User: What is the target, and where does the binder sit on it?

Advisor: The target is the epsilon chain of a bacterial ATP synthase. The site is largely a face of beta strands with their neighbouring loops, and a helical region lies at its edge.

User: The binder is a nanobody, and both chains are numbered sequentially, with no antibody numbering scheme.

Target sequence: MKTFQLDIVTPRQLFYSGPAEQLSFQSVDGSYGVLPGHEPTLTALSEGEVSFVVDGEWRYAVTSDGFVEIMPGYVRMLTMAAVRPEDIDAQRAQRAKERAQEQLKHQQNQQDYFRSQAALARALTRLKYARRKSS

Starting binder: QVQLQESGGGLVQAGGSLRLSCAASGRTDSISWVGWFRQAPGTEREFVAAITWREEFAYYADSVKGRFTISIDKAKNTVYLQMNSLKPEDTAVYYCAAVASGGRGRGRLYWGQGTQVTVSS

A model of the two together, with the target as the first chain:
């Protein structure tokens, strides 16, 4: 069984790094498929579903945009975000929680920025409720 | 709707350094990734380095790690590739590319026209 090395890289982590038998992703021209030995190709990754096969089993991700470098023995996919479909609702809940916490807490950060924190001190105050719009 | 213009290429001796620039214009607020690719005669265009616009996370091909550094000056909408310890194998036309959203999540890849780098031994 032939495989290629697949790396799906985001700014925060390697979402996947390992062998794959097959890859499908969304490009500007529609769904794009890759098998081992694919000719060299560079293309943009459109937001959408990515699917790939590992040890005979399909795996899935939902990604933002990015780009894909395809070579006969490897594929490198760079994207801003990648999550498993089943984790999407959990991520939305977590993000809502994080926004609420930030509103309560103000954050610190670097240099000039911090004060974006302007918000900070005021925010102390932090979590999923919201808001404290009065906050 | 992104336009990219590379500059900074030239002839340099092995072991030397060059800094390439990629100036972006147009809808630069939609750019998510900028990268450098290169193509030598008779070969396929290959990945060199990329950086995310907002987070400034850099990623490099193994062949250039430790020698090349990609960086960004957001105030000038310009991405740089600092190339040190150049080797004859680095001789190529270097292209800047950007991935930018056209809305609805459909990313597009935009290319510059390229700048020649020649490393003589």
């Amino acid at each position: 069984m032939k495989t290629f090395q697949l790396d799906i890289v985001t700014p925060r982590q390697l979402f996947y790094s390992g062998p794959a038998e097959q890859l499908s992703f969304q490009s500007v021209d529609g769904s794009y498929g890759v098998l081992p030995g694919h000719e060299p190709t560079l293309t943009a990754l459109s937001e959408g579903e990515v699917s790939f096969v590992v040890d005979g089993e399909w795996r899935y991700a939902v990604t933002s945009d990015g780009f894909v470098e395809i070579m006969p023995g490897y594929v490198r996919m760079l994207t801003m975000a990648a999550v498993r479909p089943e984790d999407i609702d959990a991520q939305r809940a977590q993000r809502a929680k994080e926004r609420a916490q930030e509103q309560l807490k103000h954050q610190q950060n670097q240099q000039d920025y911090f004060r974006s924190q302007a918000a900070l001190a005021r925010a102390l105050t932090r979590l999923k409720y919201a808001r404290r719009k009065s906050s | 709707q992104v336009q990219l213009q590379e500059s900074g290429g030239g002839l340099v001796q092995a072991g030397g350094s060059l800094r390439l620039s990629c100036a972006a214009s147009g809808r630069t607020d939609s750019i998510s990734w900028v990268g450098w690719f290169r193509q030598a005669p008779g070969t396929e265009r290959e990945f060199v380095a990329a950086i995310t616009w907002r987070e400034e996370f850099a990623y490099y091909a193994d062949s250039v790690k430790g020698r090349f550094t990609i960086s960004i000056d957001k105030a000038k909408n310009t991405v740089y590739l600092q190339m040190n310890s150049l080797k004859p194998e680095d001789t190529a036309v270097y292209y800047c590319a950007a991935v930018a959203s056209g809305g609805r999540g459909r990313g597009r890849l935009y290319w510059g026209q390229g700048t020649q780098v020649t490393v003589s031994s």

How should I read the results?

Advisor: Every structure and outcome here is computed rather than measured, with binding predicted from a model's score for the interface. Each candidate is compared with the parent, the best design so far.

User: What happens with S to N at position 32 and Y to D at position 59?

Advisor: The pair is predicted to be strongly deleterious, and no reliable binding mode emerges. In the parent, CDR1 residue S32 hydrogen bonds to target D65 and touches M80. Y59, in CDR2, lies against target V9, R76 and L78 and hydrogen bonds to R76. Aspartate would cover that mostly nonpolar patch poorly, though either mutation could be responsible.

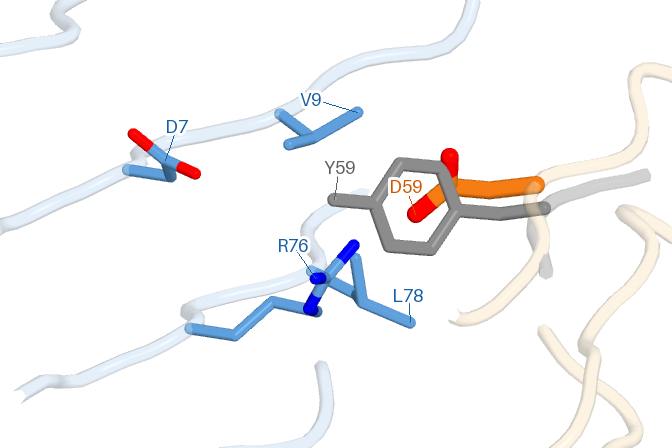
Y to D at position 59 near target D7, V9, R76 and L78, with the old side chain gray, the new one orange and target residues blue. Here and below, any dashes link polar atoms that lie close in one sampled model; the text follows the consensus of the predictions, so the two can differ.

User: And L to S at position 109, in CDR3?

Advisor: It underperforms in silico. Binder L109 rests against target T43 and A44, whereas serine makes no consistent contact. Binder S32 and V99 also lose their contacts with target D65, so the leucine probably helps seat the neighbouring loops.

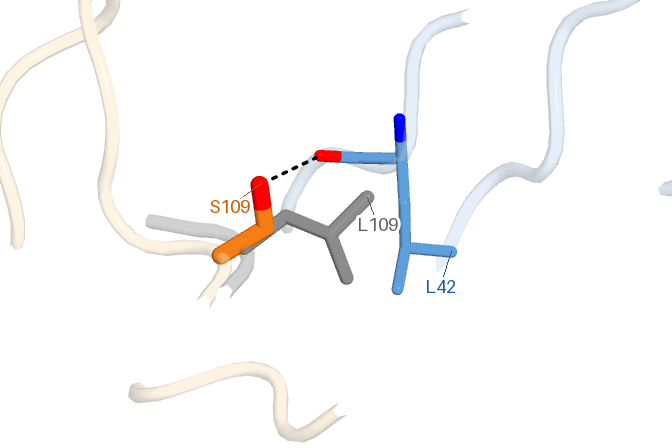
L to S at position 109 near target L42, with the old binder laid onto the new pose.

User: What about F to R at position 57?

Advisor: This candidate is far inferior by the score and cannot be placed with confidence. The binder's CDR2 residue F57 lies against target P11. Proline pairs well with an aromatic face, and a flexible, charged arginine is probably a poor substitute.

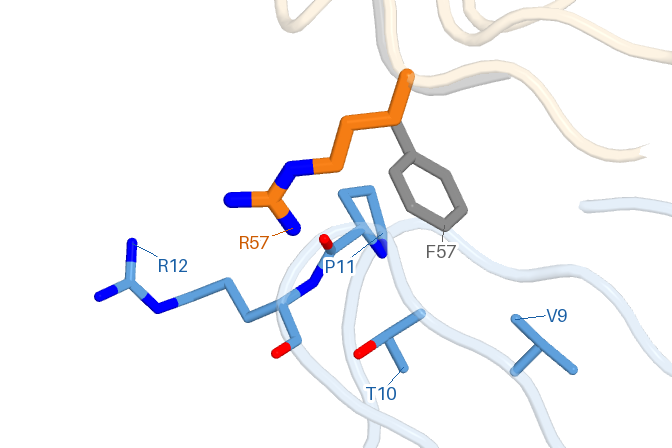
F to R at position 57, overlaid on the parent's pose beside target V9, T10, P11 and R12.

User: How does S to Y at position 32 fare?

Advisor: It is predicted to be severely damaging, leaving the pose uncertain. Binder S32 offers target D65 a hydroxyl close to the backbone. Tyrosine carries its hydroxyl at the end of a rigid ring, which may not fit beside target D65 and M80.

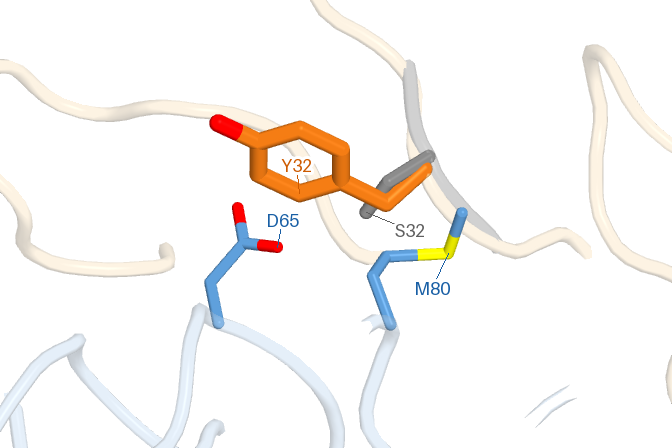
S to Y at position 32, overlaid on the parent's pose beside target D65 and M80.

User: Take Y to S at position 59 with S to Y at position 101.

Advisor: Together they underperform badly in silico, with no dependable pose. Serine is probably too short to replace binder Y59 against target V9, R76 and L78. In CDR3, S101 only grazes target D65, and a ring there could crowd the loop. The two effects cannot be separated.

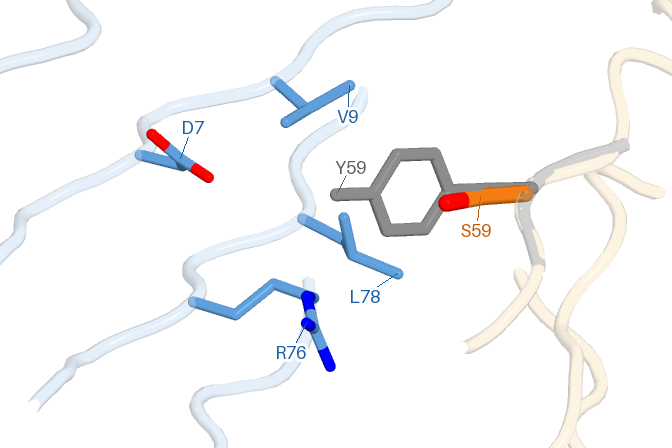
Y to S at position 59, overlaid on the parent's pose near target D7, V9, R76 and L78.

User: What of W to Y at position 33 with R to M at position 106?

Advisor: The prediction is strongly deleterious, and the binder finds no settled position. Its CDR1 residue W33 spans target F67, L78, T79 and M80, while R106 in CDR3 just brushes target V28 and S46. Shrinking the well-seated ring is the likelier cause, though it is not isolated.

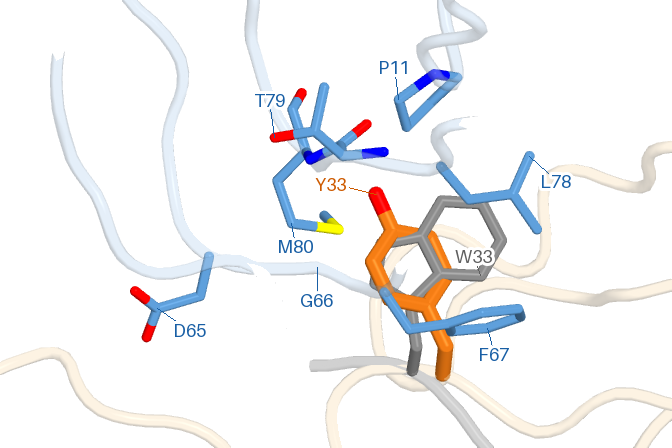
W to Y at position 33 among target D65, G66, F67, L78, T79 and M80.

User: Suppose CDR3 takes V to Q at position 99 and A to Y at position 100.

Advisor: That is far inferior by the score, with no trustworthy pose. Binder V99 fits against target D65, G66 and F67, and A100 has only a glancing contact with D65. Both replacements add bulk, and glutamine brings polarity next to the target's phenyl ring, so either may disturb the fit.

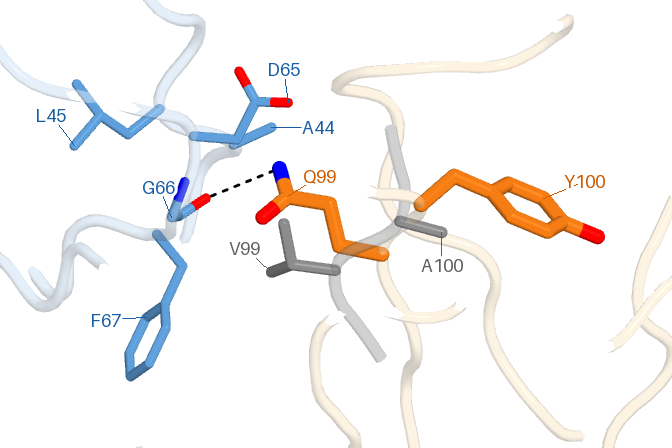
V to Q at position 99 and A to Y at position 100 near target A44, D65, G66 and F67.

User: And E to D at position 55 with L to Y at position 109?

Advisor: These are predicted to be highly damaging, and the modelled complex is unreliable. Binder E55, in CDR2, hardly reaches target P11 and M80, while L109 sits against target T43 and A44. Tyrosine may be too large for that spot, though the shorter acid could also contribute.

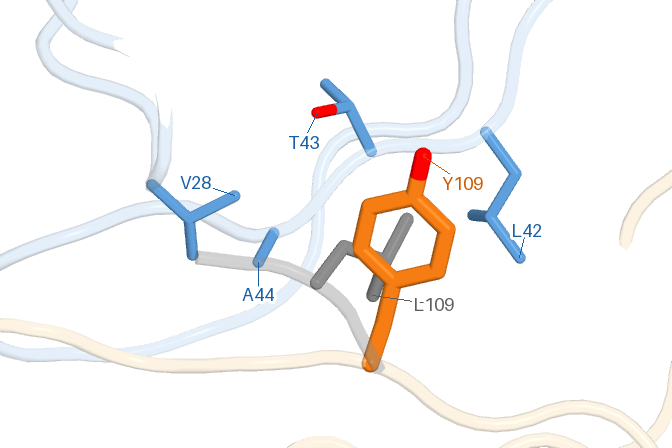
L to Y at position 109 near target V28, L42, T43 and A44.

User: What comes of F to S at position 57 with V to L at position 99?

Advisor: The candidate is inferior by the score. Binder S57 still touches target P11, and L99 keeps valine's contacts with target D65, G66 and F67. Binder E44 gains target M71, while L109 loses target A44. These small shifts do not clearly explain the decline, though serine offers proline less surface than a ring does.

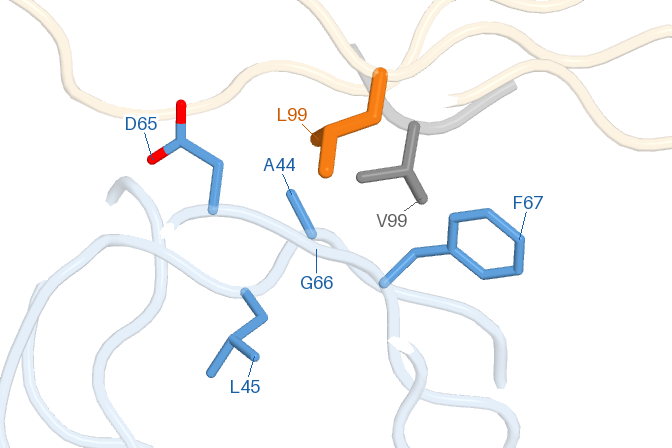
V to L at position 99 beside target A44, D65, G66 and F67.

User: How about S to E at position 32 with R to H at position 106?

Advisor: It underperforms by a wide margin in silico, and its placement is uncertain. Glutamate replaces the binder's hydrogen-bond donor to target D65 with a like charge, so repulsion is plausible. Binder R106 makes little contact with target V28 and S46, but its replacement cannot be cleared of blame.

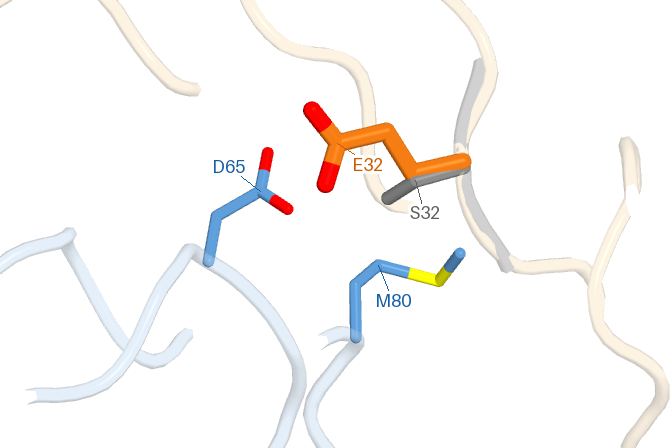
S to E at position 32, overlaid on the parent's pose beside target D65 and M80.

User: What does R to M at position 108 do?

Advisor: It is predicted to be beneficial, and this candidate becomes the parent. In the binder's CDR3, R108 only skims target V28 and A44, whereas methionine settles against V28. An uncharged, flexible chain probably suits that nonpolar residue better. The gain comes even though binder V99 loses target G66 and L109 loses target A44.

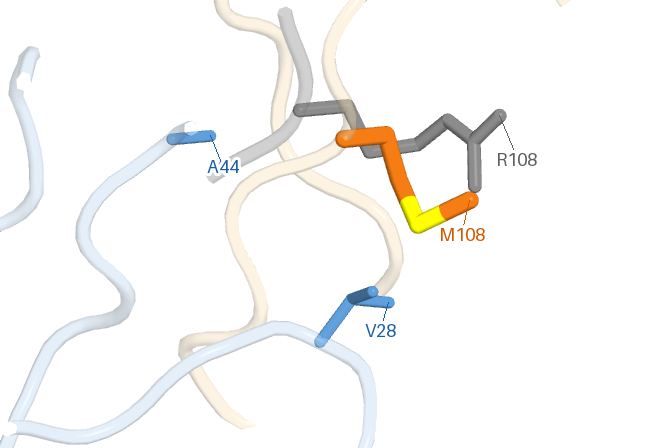
R to M at position 108 beside target V28 and A44.

User: What about F to Y at position 57 with G to F at position 107?

Advisor: The pair outperforms the parent in silico, and both mutations join M108 in the new parent. Binder Y57 keeps the contact with target P11. In CDR3, F107 retains glycine's backbone hydrogen bond to target S46 and adds a ring against S46, E47 and D65. Binder W33 gains a hydrogen bond to target D65, as V99 loses touch with it. The added surface may help, but neither mutation is assessed alone.

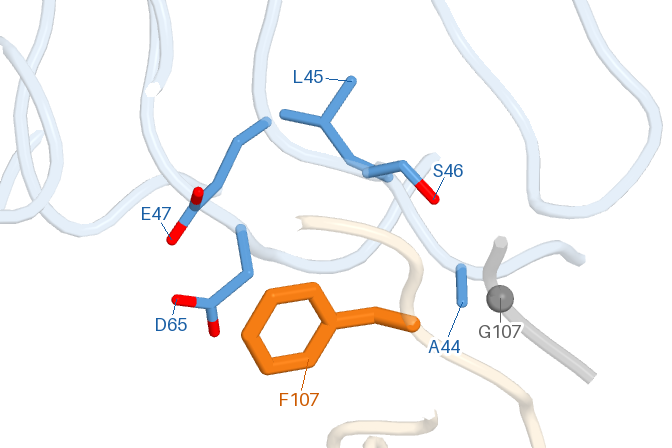
G to F at position 107 beside target S46, E47 and D65.

User: And R to N at position 106 with L to E at position 109?

Advisor: They are predicted to be very damaging, and no convincing pose results. Binder L109 now contacts target T43 and F67, a poor setting for a carboxylate. R106 remains at the fringe of target V28 and S46, so the lost leucine is the more obvious suspect, though unproven.

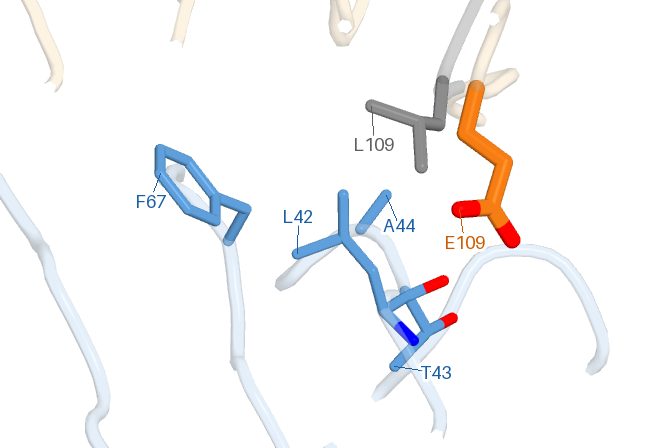
L to E at position 109 near target L42, T43, A44 and F67.

User: How do S to K at position 32 and F to S at position 107 compare?

Advisor: The combination is predicted to be neutral, so the parent stays. Binder K32 replaces serine's hydrogen bond to target D65 with a salt bridge. S107 gives up the ring's contacts with target E47 and D65, but keeps the backbone bond to S46 and adds a bond to the L45 backbone. Elsewhere, binder Y59 trades target T10 for a bond to the T79 backbone, and L109 loses target F67. Gains and losses may cancel.

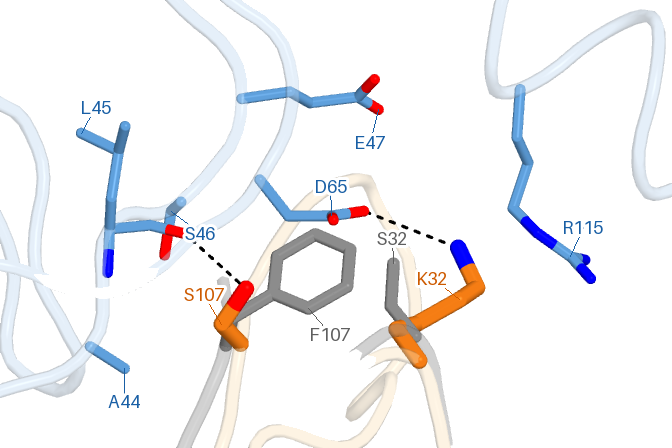
S to K at position 32 and F to S at position 107 near target L45, S46, E47 and D65.

User: What of S to L at position 32 with A to Y at position 97?

Advisor: By the score it is far inferior, with the pose unresolved. Leucine cannot replace binder S32's hydrogen bond to target D65. A97, at the base of CDR3, already touches target F67 and may leave no room for tyrosine. Either could account for the result.

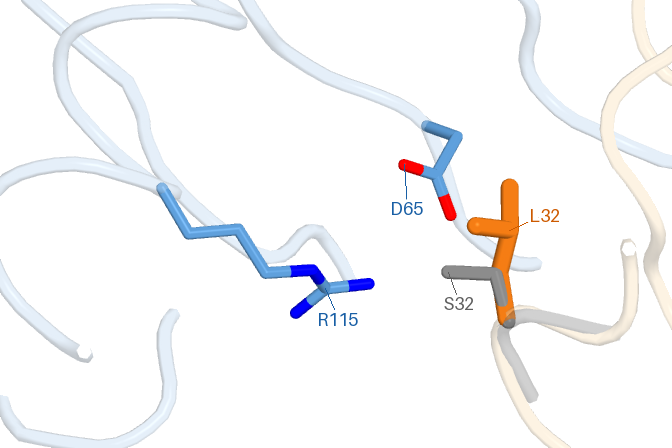
S to L at position 32, overlaid on the parent's pose near target D65 and R115.

User: And W to I at position 33 with F to S at position 107?

Advisor: This is predicted to be strongly deleterious. Binder I33 keeps target G66 and F67 but loses tryptophan's contacts with L78, T79 and M80 and its hydrogen bond to D65. S107 bonds to target S46 and D65, while binder G105 loses its backbone bond to target E47. Since S107 is tolerated alongside K32, losing tryptophan is the likelier cause, although K32 may compensate in that candidate.

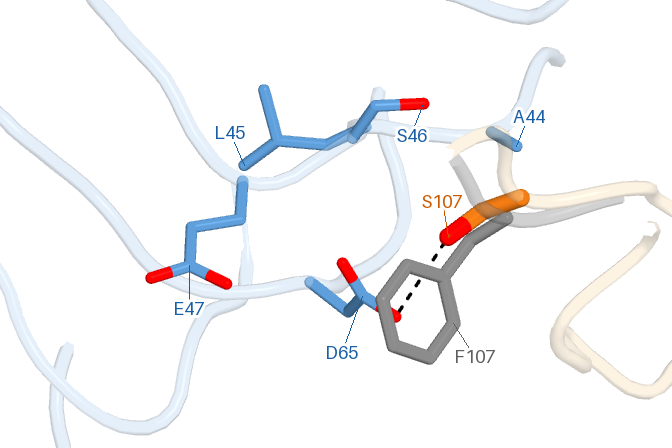
F to S at position 107 near target S46, E47 and D65.

User: What happens with Y to H at position 57 and Y to I at position 59?

Advisor: The candidate is superior by the score and becomes the parent. Binder H57 still meets target P11, and I59 contacts target V9, T10, P11 and L78, just as Y59 does in the preceding parent. The unchanged partners do not explain the gain. Isoleucine may fit this mostly nonpolar patch more snugly, but the credit cannot be divided.

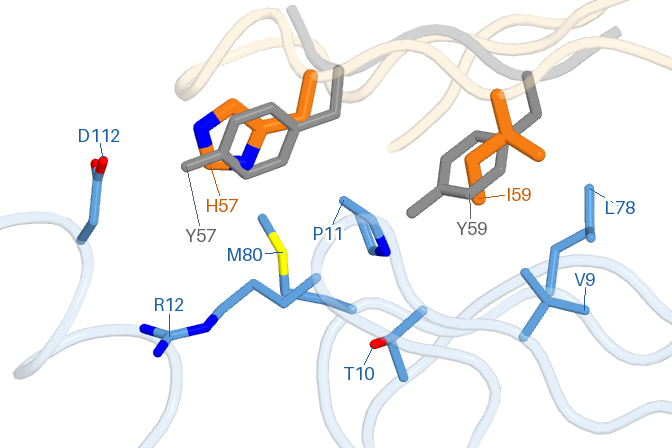
Y to H at position 57 and Y to I at position 59 beside target V9, T10, P11 and L78.

User: How about T to M at position 52 with L to W at position 109?

Advisor: It underperforms severely in silico, and no credible pose is found. Binder T52, in CDR2, touches target M80, and L109 lies against target T43 and F67. Both replacements are larger, so crowding is plausible at either site.

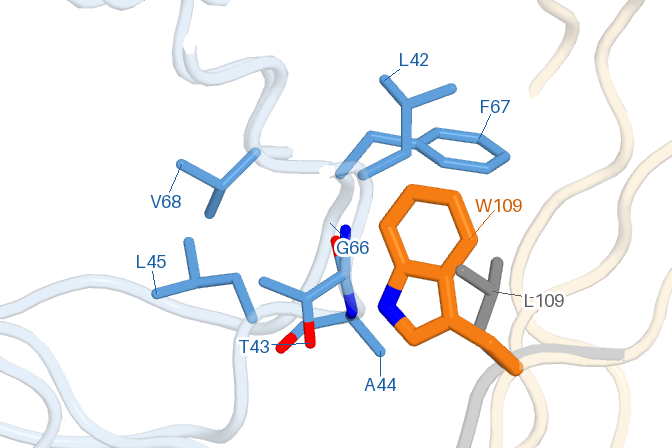
L to W at position 109, overlaid on the parent's pose near target L42, T43, A44 and F67.

User: Which design comes out best overall?

Advisor: The binder carrying H57, I59, F107 and M108 is far superior to the start by the score, and its predicted interface is confident.

Final binder: QVQLQESGGGLVQAGGSLRLSCAASGRTDSISWVGWFRQAPGTEREFVAAITWREEHAIYADSVKGRFTISIDKAKNTVYLQMNSLKPEDTAVYYCAAVASGGRGRFMLYWGQGTQVTVSS

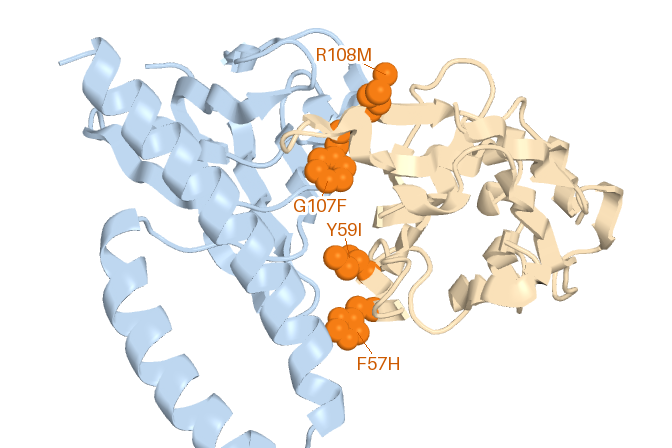
The whole final complex, with the target pale blue, the binder pale orange and side chains that differ from the start as orange spheres.

User: So what does this target want from a binder?

Advisor: The predictions favor broad nonpolar coverage of the strand face. Binder W33 spans target F67, L78, T79 and M80, while small A97 and V99 and medium-sized L109 gather around F67. Framework residues F37, R45 and W111 cover target L42, and F47 meets target R76 and L78, though none of these is varied.

Around that core, the favored binder has a ring at position 57 against target P11, a hydrophobic side chain at 59 against target V9 and L78, and methionine at 108 against target V28. Position 32 appears to need a suitably placed donor for target D65, namely serine or perhaps lysine. The backbones of binder G105 and F107 bond to target E47 and S46, and the ring at 107 appears replaceable alongside K32.

On their own, tyrosine at binder position 32, arginine at 57 and serine at 109 are predicted to be damaging. With less certainty, because the evidence comes from paired mutations, the predictions also argue against shrinking W33, an acid or leucine at 32, small polar residues at 59, and aromatic or acidic replacements for L109.